Engineer: The target is a cupin domain protein annotated as (S)-ureidoglycine aminohydrolase, from the BOP clade. Its site mixes aromatic rings, charges and exposed backbone, so how does a binder cover the greasy parts without stranding the polar ones?

The target sequence: MATEKLGIRVERNPPESRLSELGVRQWPKWGCEKSKFPWTYSAKETCYLLQGKVKVYPDGAGGGEEDFVEIAAGDLVVFPKGMSCTWDVAEVVDKHYKFE

The starting 93-residue minibinder: QLKSASPIISITDGNYSVLFQLGGLQWMVSVNKESPDYIILMVDGKQYDLPLDEEEKIDFSELKKEIFRKVLRRIIKAFPEYEDEIKEKYGLQ

The predicted pose of the binder on its target:
Amino acid sequence: MATEKLGIRVERNPPESRLSELGVRQWPKWGCEKSKFPWTYSAKETCYLLQGKVKVYPDGAGGGEEDFVEIAAGDLVVFPKGMSCTWDVAEVVDKHYKFE
Amino acid sequence: QLKSASPIISITDGNYSVLFQLGGLQWMVSVNKESPDYIILMVDGKQYDLPLDEEEKIDFSELKKEIFRKVLRRIIKAFPEYEDEIKEKYGLQ
């Protein structure tokens, strides 16, 4: 089941049939070591984390502990077009991604 | 205030990835070891698949910084309007 918080949709541990239907494993890959950086979504992104642990802080959400979405390995995540945020990467990221 | 190291360069599972700033935009590049004849560039919501000729192919045994310089030179070919900014910001000769 997918949940949505702060405009970010998270589906935890979707079955392989769902990933195959979407074509996730054919999407390009991207990786990132532990780091903290700003990012702005000029387009909607759907990504599937193979590895990682990240807190995503949308700009203007206050920056408190409830003002982020945590994503991790096994998550299928949708980021909305127009959102600016900070990625706080606690564990190295390896993901498939698609911008639309 | 947000702190970012620019560029952010990683090699994970045979994939070279870099996130960097240029022209007031965020640029995201990936190169996969199994498809070394092009780079995938994401900028301003658009994806560009930039082919690499033989001299441009990425050698994953090189230093991350030297790979980044090759990526930047390839970007100059596709987007010559950024040549001066790239040379000034990243010290490319």

Analyst: We can compare each mutant with the baseline, the best design so far. All structures and binding effects here are computed predictions, not laboratory measurements.

Engineer: Substitutions are always in the binder. Leu19, on strand 2, rests against target Phe37 and Trp39, while the binder's helical Lys64 forms a salt bridge with target Glu33. Say whether Leu19Asn+Lys64Arg raises predicted binding.

Analyst: It doesn't; predicted binding falls sharply, and no reliable complex emerges. Arginine keeps the charge, so I suspect the polar asparagine facing aromatic rings, though the pair doesn't separate them.

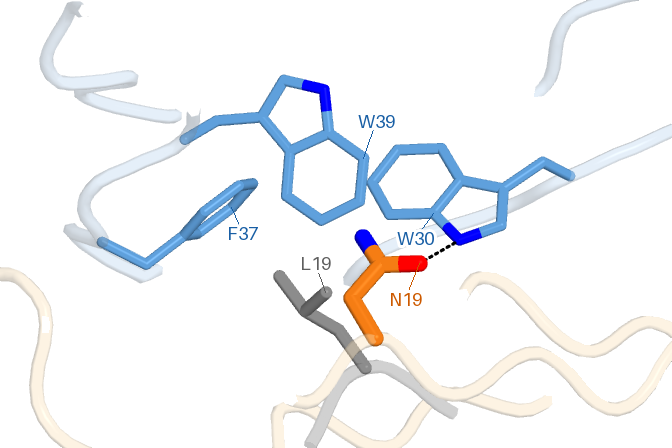
Leu19Asn beside target Trp30, Phe37 and Trp39, with the old side chain gray, the new one orange and target residues blue. These views use one predicted model apiece and draw its polar contacts as dashes; the discussion ignores those that don't recur across predictions.

Engineer: Consider Ser17Pro. This strand 2 serine lies against target Trp30 and Gly31, hydrogen-bonding to the glycine's backbone. Does proline raise, lower or preserve modelled binding?

Analyst: Lowers it greatly in the prediction, leaving no trustworthy pose. Proline lacks the hydroxyl and probably distorts the strand.

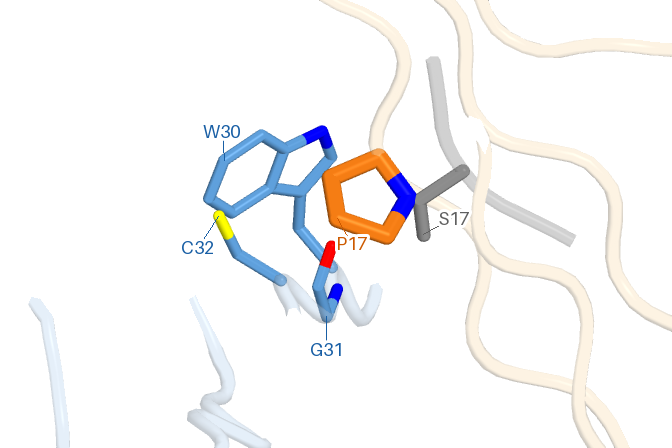
Ser17Pro laid onto the earlier pose, with target Trp30, Gly31 and Cys32.

Engineer: On strand 3, Gln26 touches target Trp39 and bonds to the backbone of target Pro38 and Thr40. Binder Met28 meets target Trp30, Trp39, Tyr97 and Phe99. Your verdict on Gln26Tyr+Met28Trp: predicted tighter, looser or the same?

Analyst: Far looser, as modelled, with no dependable placement. Two big rings may crowd this aromatic patch, and glutamine's bonding amide is gone.

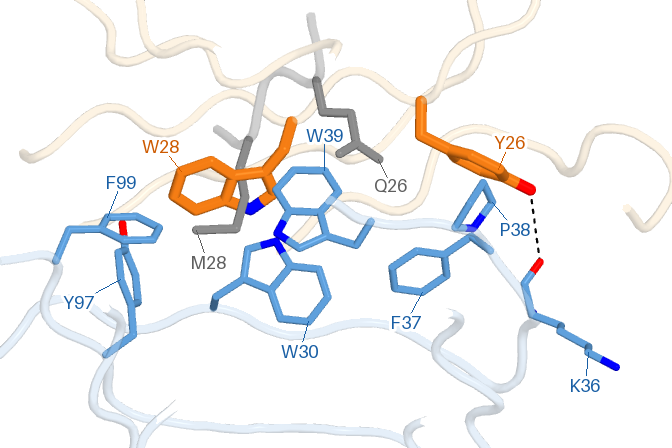
Gln26Tyr+Met28Trp near target Trp30, Pro38, Trp39, Tyr97 and Phe99.

Engineer: Asn15 on strand 2 and Ser30 on strand 3 both bond to target Lys29's backbone. Would Asn15Gln+Ser30Gly be expected to raise or lower binding?

Analyst: Lower it, by prediction, and by a lot. The binder finds no convincing position. Lengthening one side chain and deleting the other could cost both bonds.

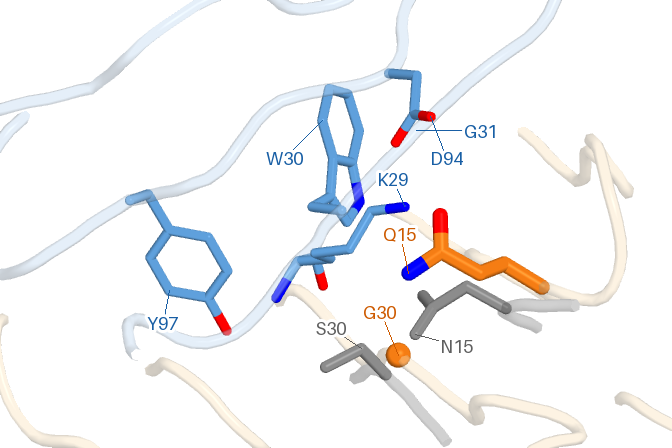
Asn15Gln+Ser30Gly with target Lys29, Trp30 and Tyr97.

Engineer: Ala5, in a loop, has no consistent target contact. Say whether Ala5Met raises computed binding.

Analyst: It does, in the prediction, and joins the baseline. Met5 reaches target Phe37 and Pro38, and binder Lys3 now meets that proline too. The longer nonpolar chain plausibly covers surface that alanine cannot reach.

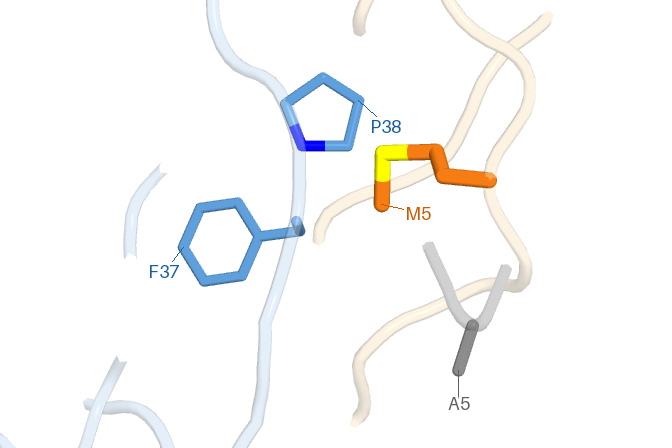
Ala5Met by target Phe37 and Pro38, with the old binder laid onto the new pose.

Engineer: Consider Ser17Gly+Leu19Pro, replacing the serine bonded to target Gly31 and the leucine against target Phe37 and Trp39. What happens to modelled binding?

Analyst: It is predicted to drop steeply, with no credible complex. Both side chains are lost, and glycine and proline each tend to destabilize strands, so either could be responsible.

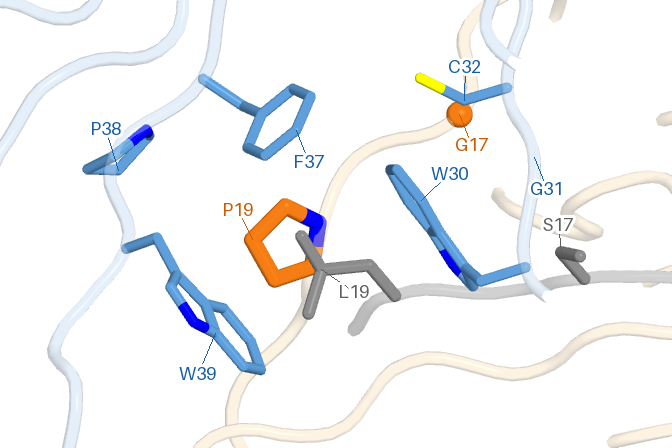
Ser17Gly+Leu19Pro near target Trp30, Gly31, Phe37 and Trp39.

Engineer: Give a verdict on Ser17Thr, at that same spot against target Trp30 and Gly31.

Analyst: Much looser, as computed, and the pose is uncertain. Threonine keeps a hydroxyl, which suggests there is no room for its extra methyl.

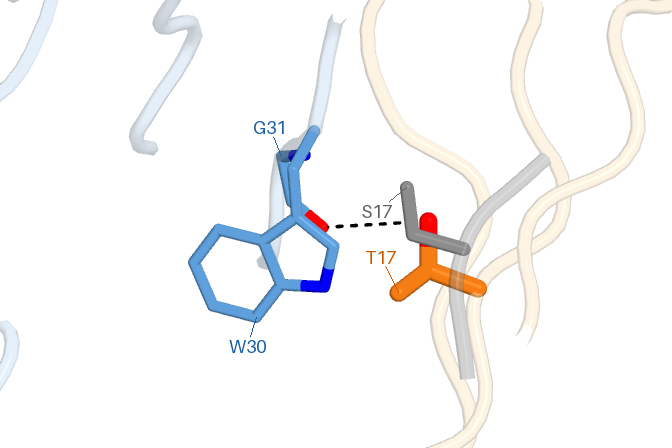
Ser17Thr beside target Trp30 and Gly31.

Engineer: Tyr16 on strand 2 makes no lasting target contact, and Met42 on strand 4 touches target Phe99. Relative to the baseline, would Tyr16Phe+Met42His be expected to raise or lower binding?

Analyst: It is predicted to raise it, so both carry forward. Phe16 stays off the interface and His42 still touches target Phe99. Binder Asn32 gains contact and a hydrogen bond with target Lys29 as binder Asn15 loses its packing there, and binder Gly45's backbone bonds to target Ser42. The binder may settle differently, but neither substitution can be credited alone.

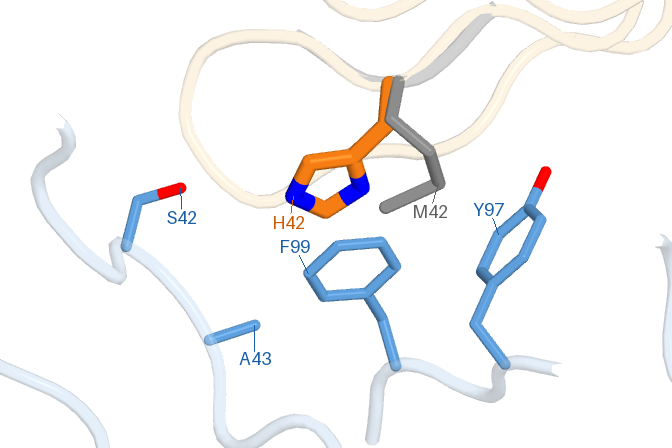
Met42His with target Ser42, Ala43, Tyr97 and Phe99.

Engineer: Lys64, on the helix, pairs with target Glu33. Say whether Lys64Leu raises predicted binding.

Analyst: It doesn't; modelled binding is far weaker. Leu64 makes no stable contact, and binder Ser10 loses its bond to target Glu33's backbone. The charge pair probably helps anchor that target loop.

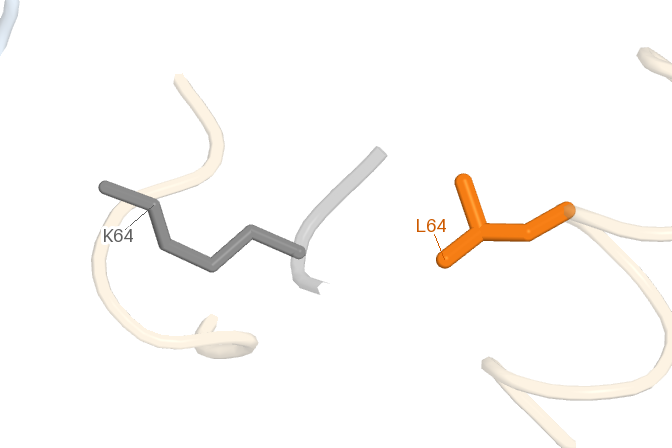
Lys64Leu, with the old binder laid onto the new pose and no target residue close enough to draw.

Engineer: Consider Ser10Met. This strand 1 serine touches target Cys32 and Glu33, bonding to the latter's backbone. Is computed binding raised, lowered or preserved?

Analyst: Lowered heavily, by prediction. Met10 also reaches target Gly31 and Val92 but gives up the hydrogen bond, and binder Gly45 loses its own. The bulk may shift the interface, so touching more need not help.

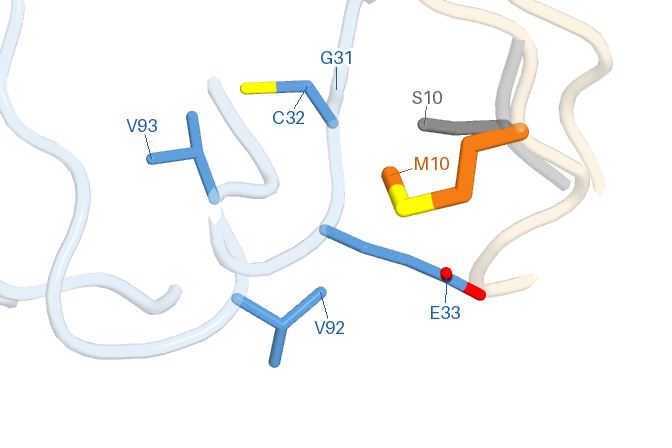
Ser10Met among target Gly31, Cys32, Glu33 and Val92.

Engineer: Ile40, on strand 4, leans on target Pro28. Is Ile40Thr predicted to be tighter, looser or the same?

Analyst: Looser, as computed. Thr40 only grazes target Tyr97, and binder Asn32 lets go of target Lys29. A smaller, polar side chain presumably covers the proline ring less well.

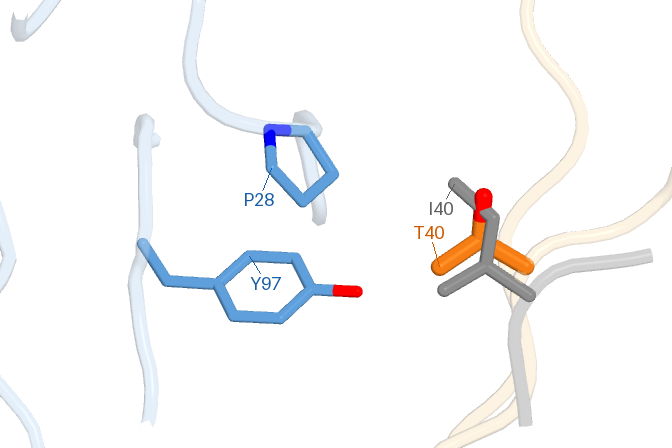
Ile40Thr with target Pro28 and Tyr97.

Engineer: Val18, on strand 2, just brushes target Trp30. Would Val18Leu be expected to raise or lower binding?

Analyst: Raise it, as modelled, and it enters the baseline. Leu18's backbone bonds to target Trp30. Binder Thr12 and Ser30 settle against target Asp94 and Tyr97 respectively, though binder Ser10 loses its bond to target Glu33. Since the new bond uses backbone, leucine probably acts indirectly, by adjusting the strand.

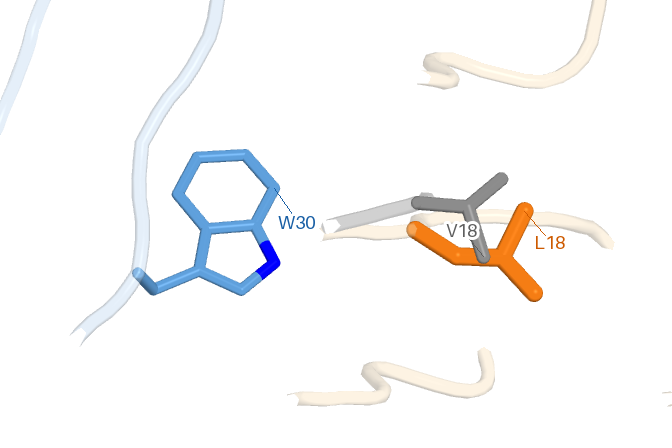
Val18Leu beside target Trp30.

Engineer: Loop residue Lys3 touches target Pro38 and pairs with target Asp59, while binder Ser17 bonds to target Gly31. Say whether Lys3Val+Ser17Tyr raises predicted binding.

Analyst: It doesn't; expected binding falls a long way. Both keep their packing, but the salt bridge and hydrogen bond vanish, as does binder Leu18's bond. Given the other Ser17 mutants, tyrosine is the likelier cause.

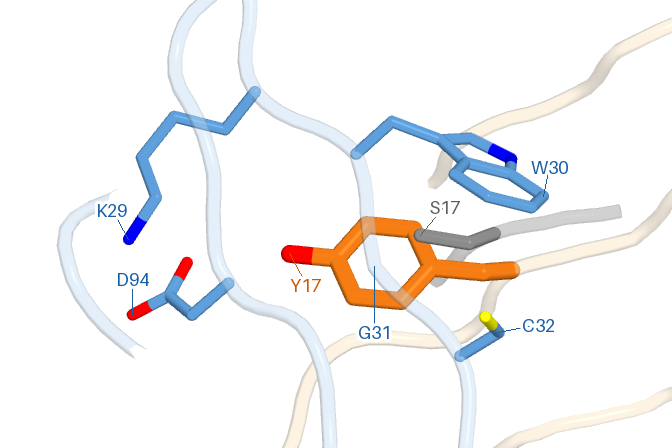
Ser17Tyr near target Lys29, Trp30, Gly31 and Asp94.

Engineer: Consider Ser17Glu alone, again facing target Trp30 and Gly31. Does it raise, lower or preserve predicted binding?

Analyst: Lowers it severely, in the model. Glu17 touches both but loses serine's hydrogen bond, and binder Leu18 and Ser30 lose theirs to target Trp30 and Lys29. A long, charged chain seems to pry the strands apart.

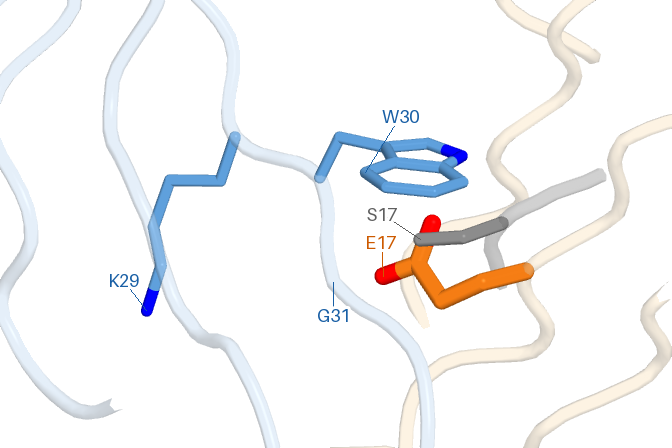
Ser17Glu with target Lys29, Trp30 and Gly31.

Engineer: Asn15 now only skims target Lys29, while the binder's loop residue Asn32 touches target Pro28 and Lys29 and bonds to the lysine's backbone. Your verdict on Asn15Phe+Asn32Asp?

Analyst: Predicted to be far looser. Phe15 spreads over target Lys29, Trp30, Gly31 and Asp94, but binder Asp32 disengages and binder Asp13 loses its salt bridge to that lysine. Aspartate cannot donate asparagine's hydrogen bond, though the new ring may share the blame.

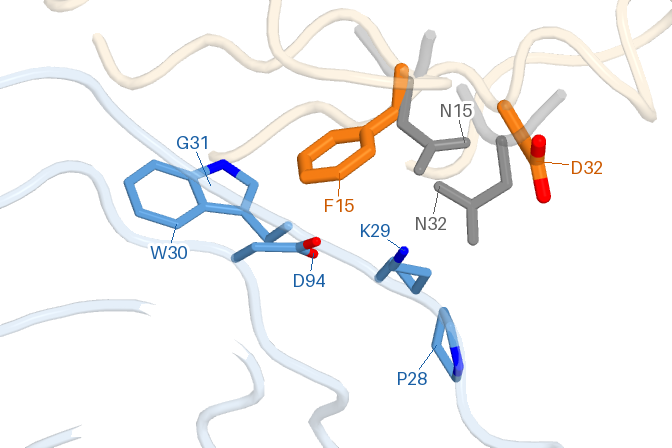
Asn15Phe+Asn32Asp near target Pro28, Lys29, Trp30 and Asp94.

Engineer: Lys3 contacts target Pro38 and Asp59, and binder Leu18's backbone bonds to target Trp30. Relative to the baseline, would Lys3Tyr+Leu18Phe be expected to raise or lower binding?

Analyst: Neither; predicted binding stays about the same, so the baseline stands. Tyr3 keeps the proline contact without the salt bridge, and Phe18 keeps the backbone bond. Both positions appear tolerant, unless their effects cancel.

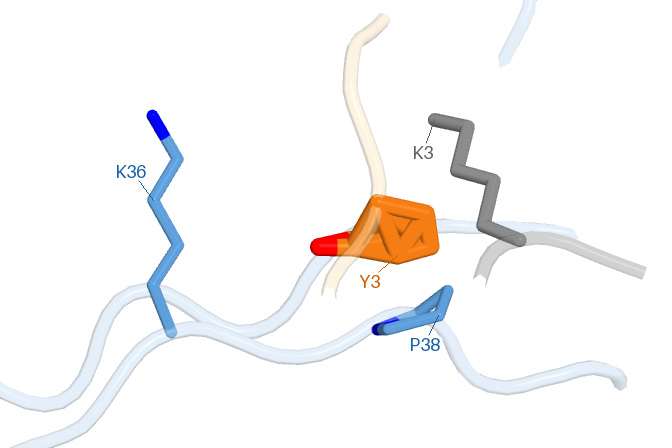
Lys3Tyr by target Lys36 and Pro38, with the old binder laid onto the new pose.

Engineer: Which design comes out best?

Analyst: Ala5Met+Tyr16Phe+Val18Leu+Met42His, predicted to bind far better than the start, with a confidently modelled interface.

Its sequence: QLKSMSPIISITDGNFSLLFQLGGLQWMVSVNKESPDYIILHVDGKQYDLPLDEEEKIDFSELKKEIFRKVLRRIIKAFPEYEDEIKEKYGLQ

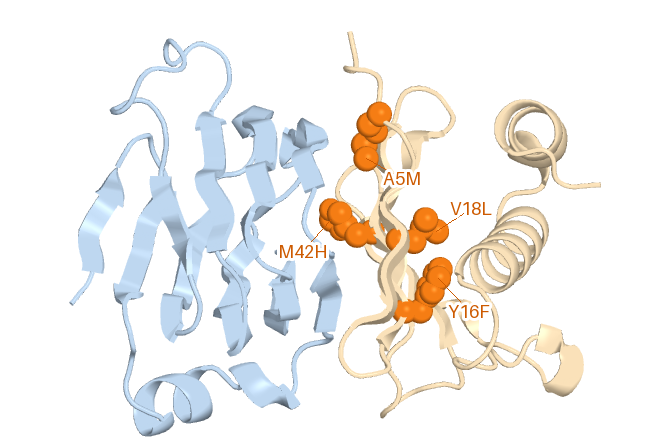
The final complex, target pale blue and binder pale orange, with side chains that differ from the start as orange spheres.

Engineer: So what does this target want from a binder?

Analyst: The predictions favor aliphatic side chains over its rings: binder Met5 and Leu19 at target Phe37, binder Met28 in the aromatic cluster around target Trp39, and binder Ile40 at target Pro28. Along its backbone they favor hydrogen-bond donors, above all the small binder Ser17, with Gln26, Ser30 and Asn32 supported only by paired substitutions. They also favor a small residue at binder position 10, a positive charge at 64 facing target Glu33, leucine over valine at 18, and the binder's Phe16 and His42 together.

They argue against enlarging binder positions 10 or 17, making 19 or 40 polar, and putting proline or glycine into the contacting strands.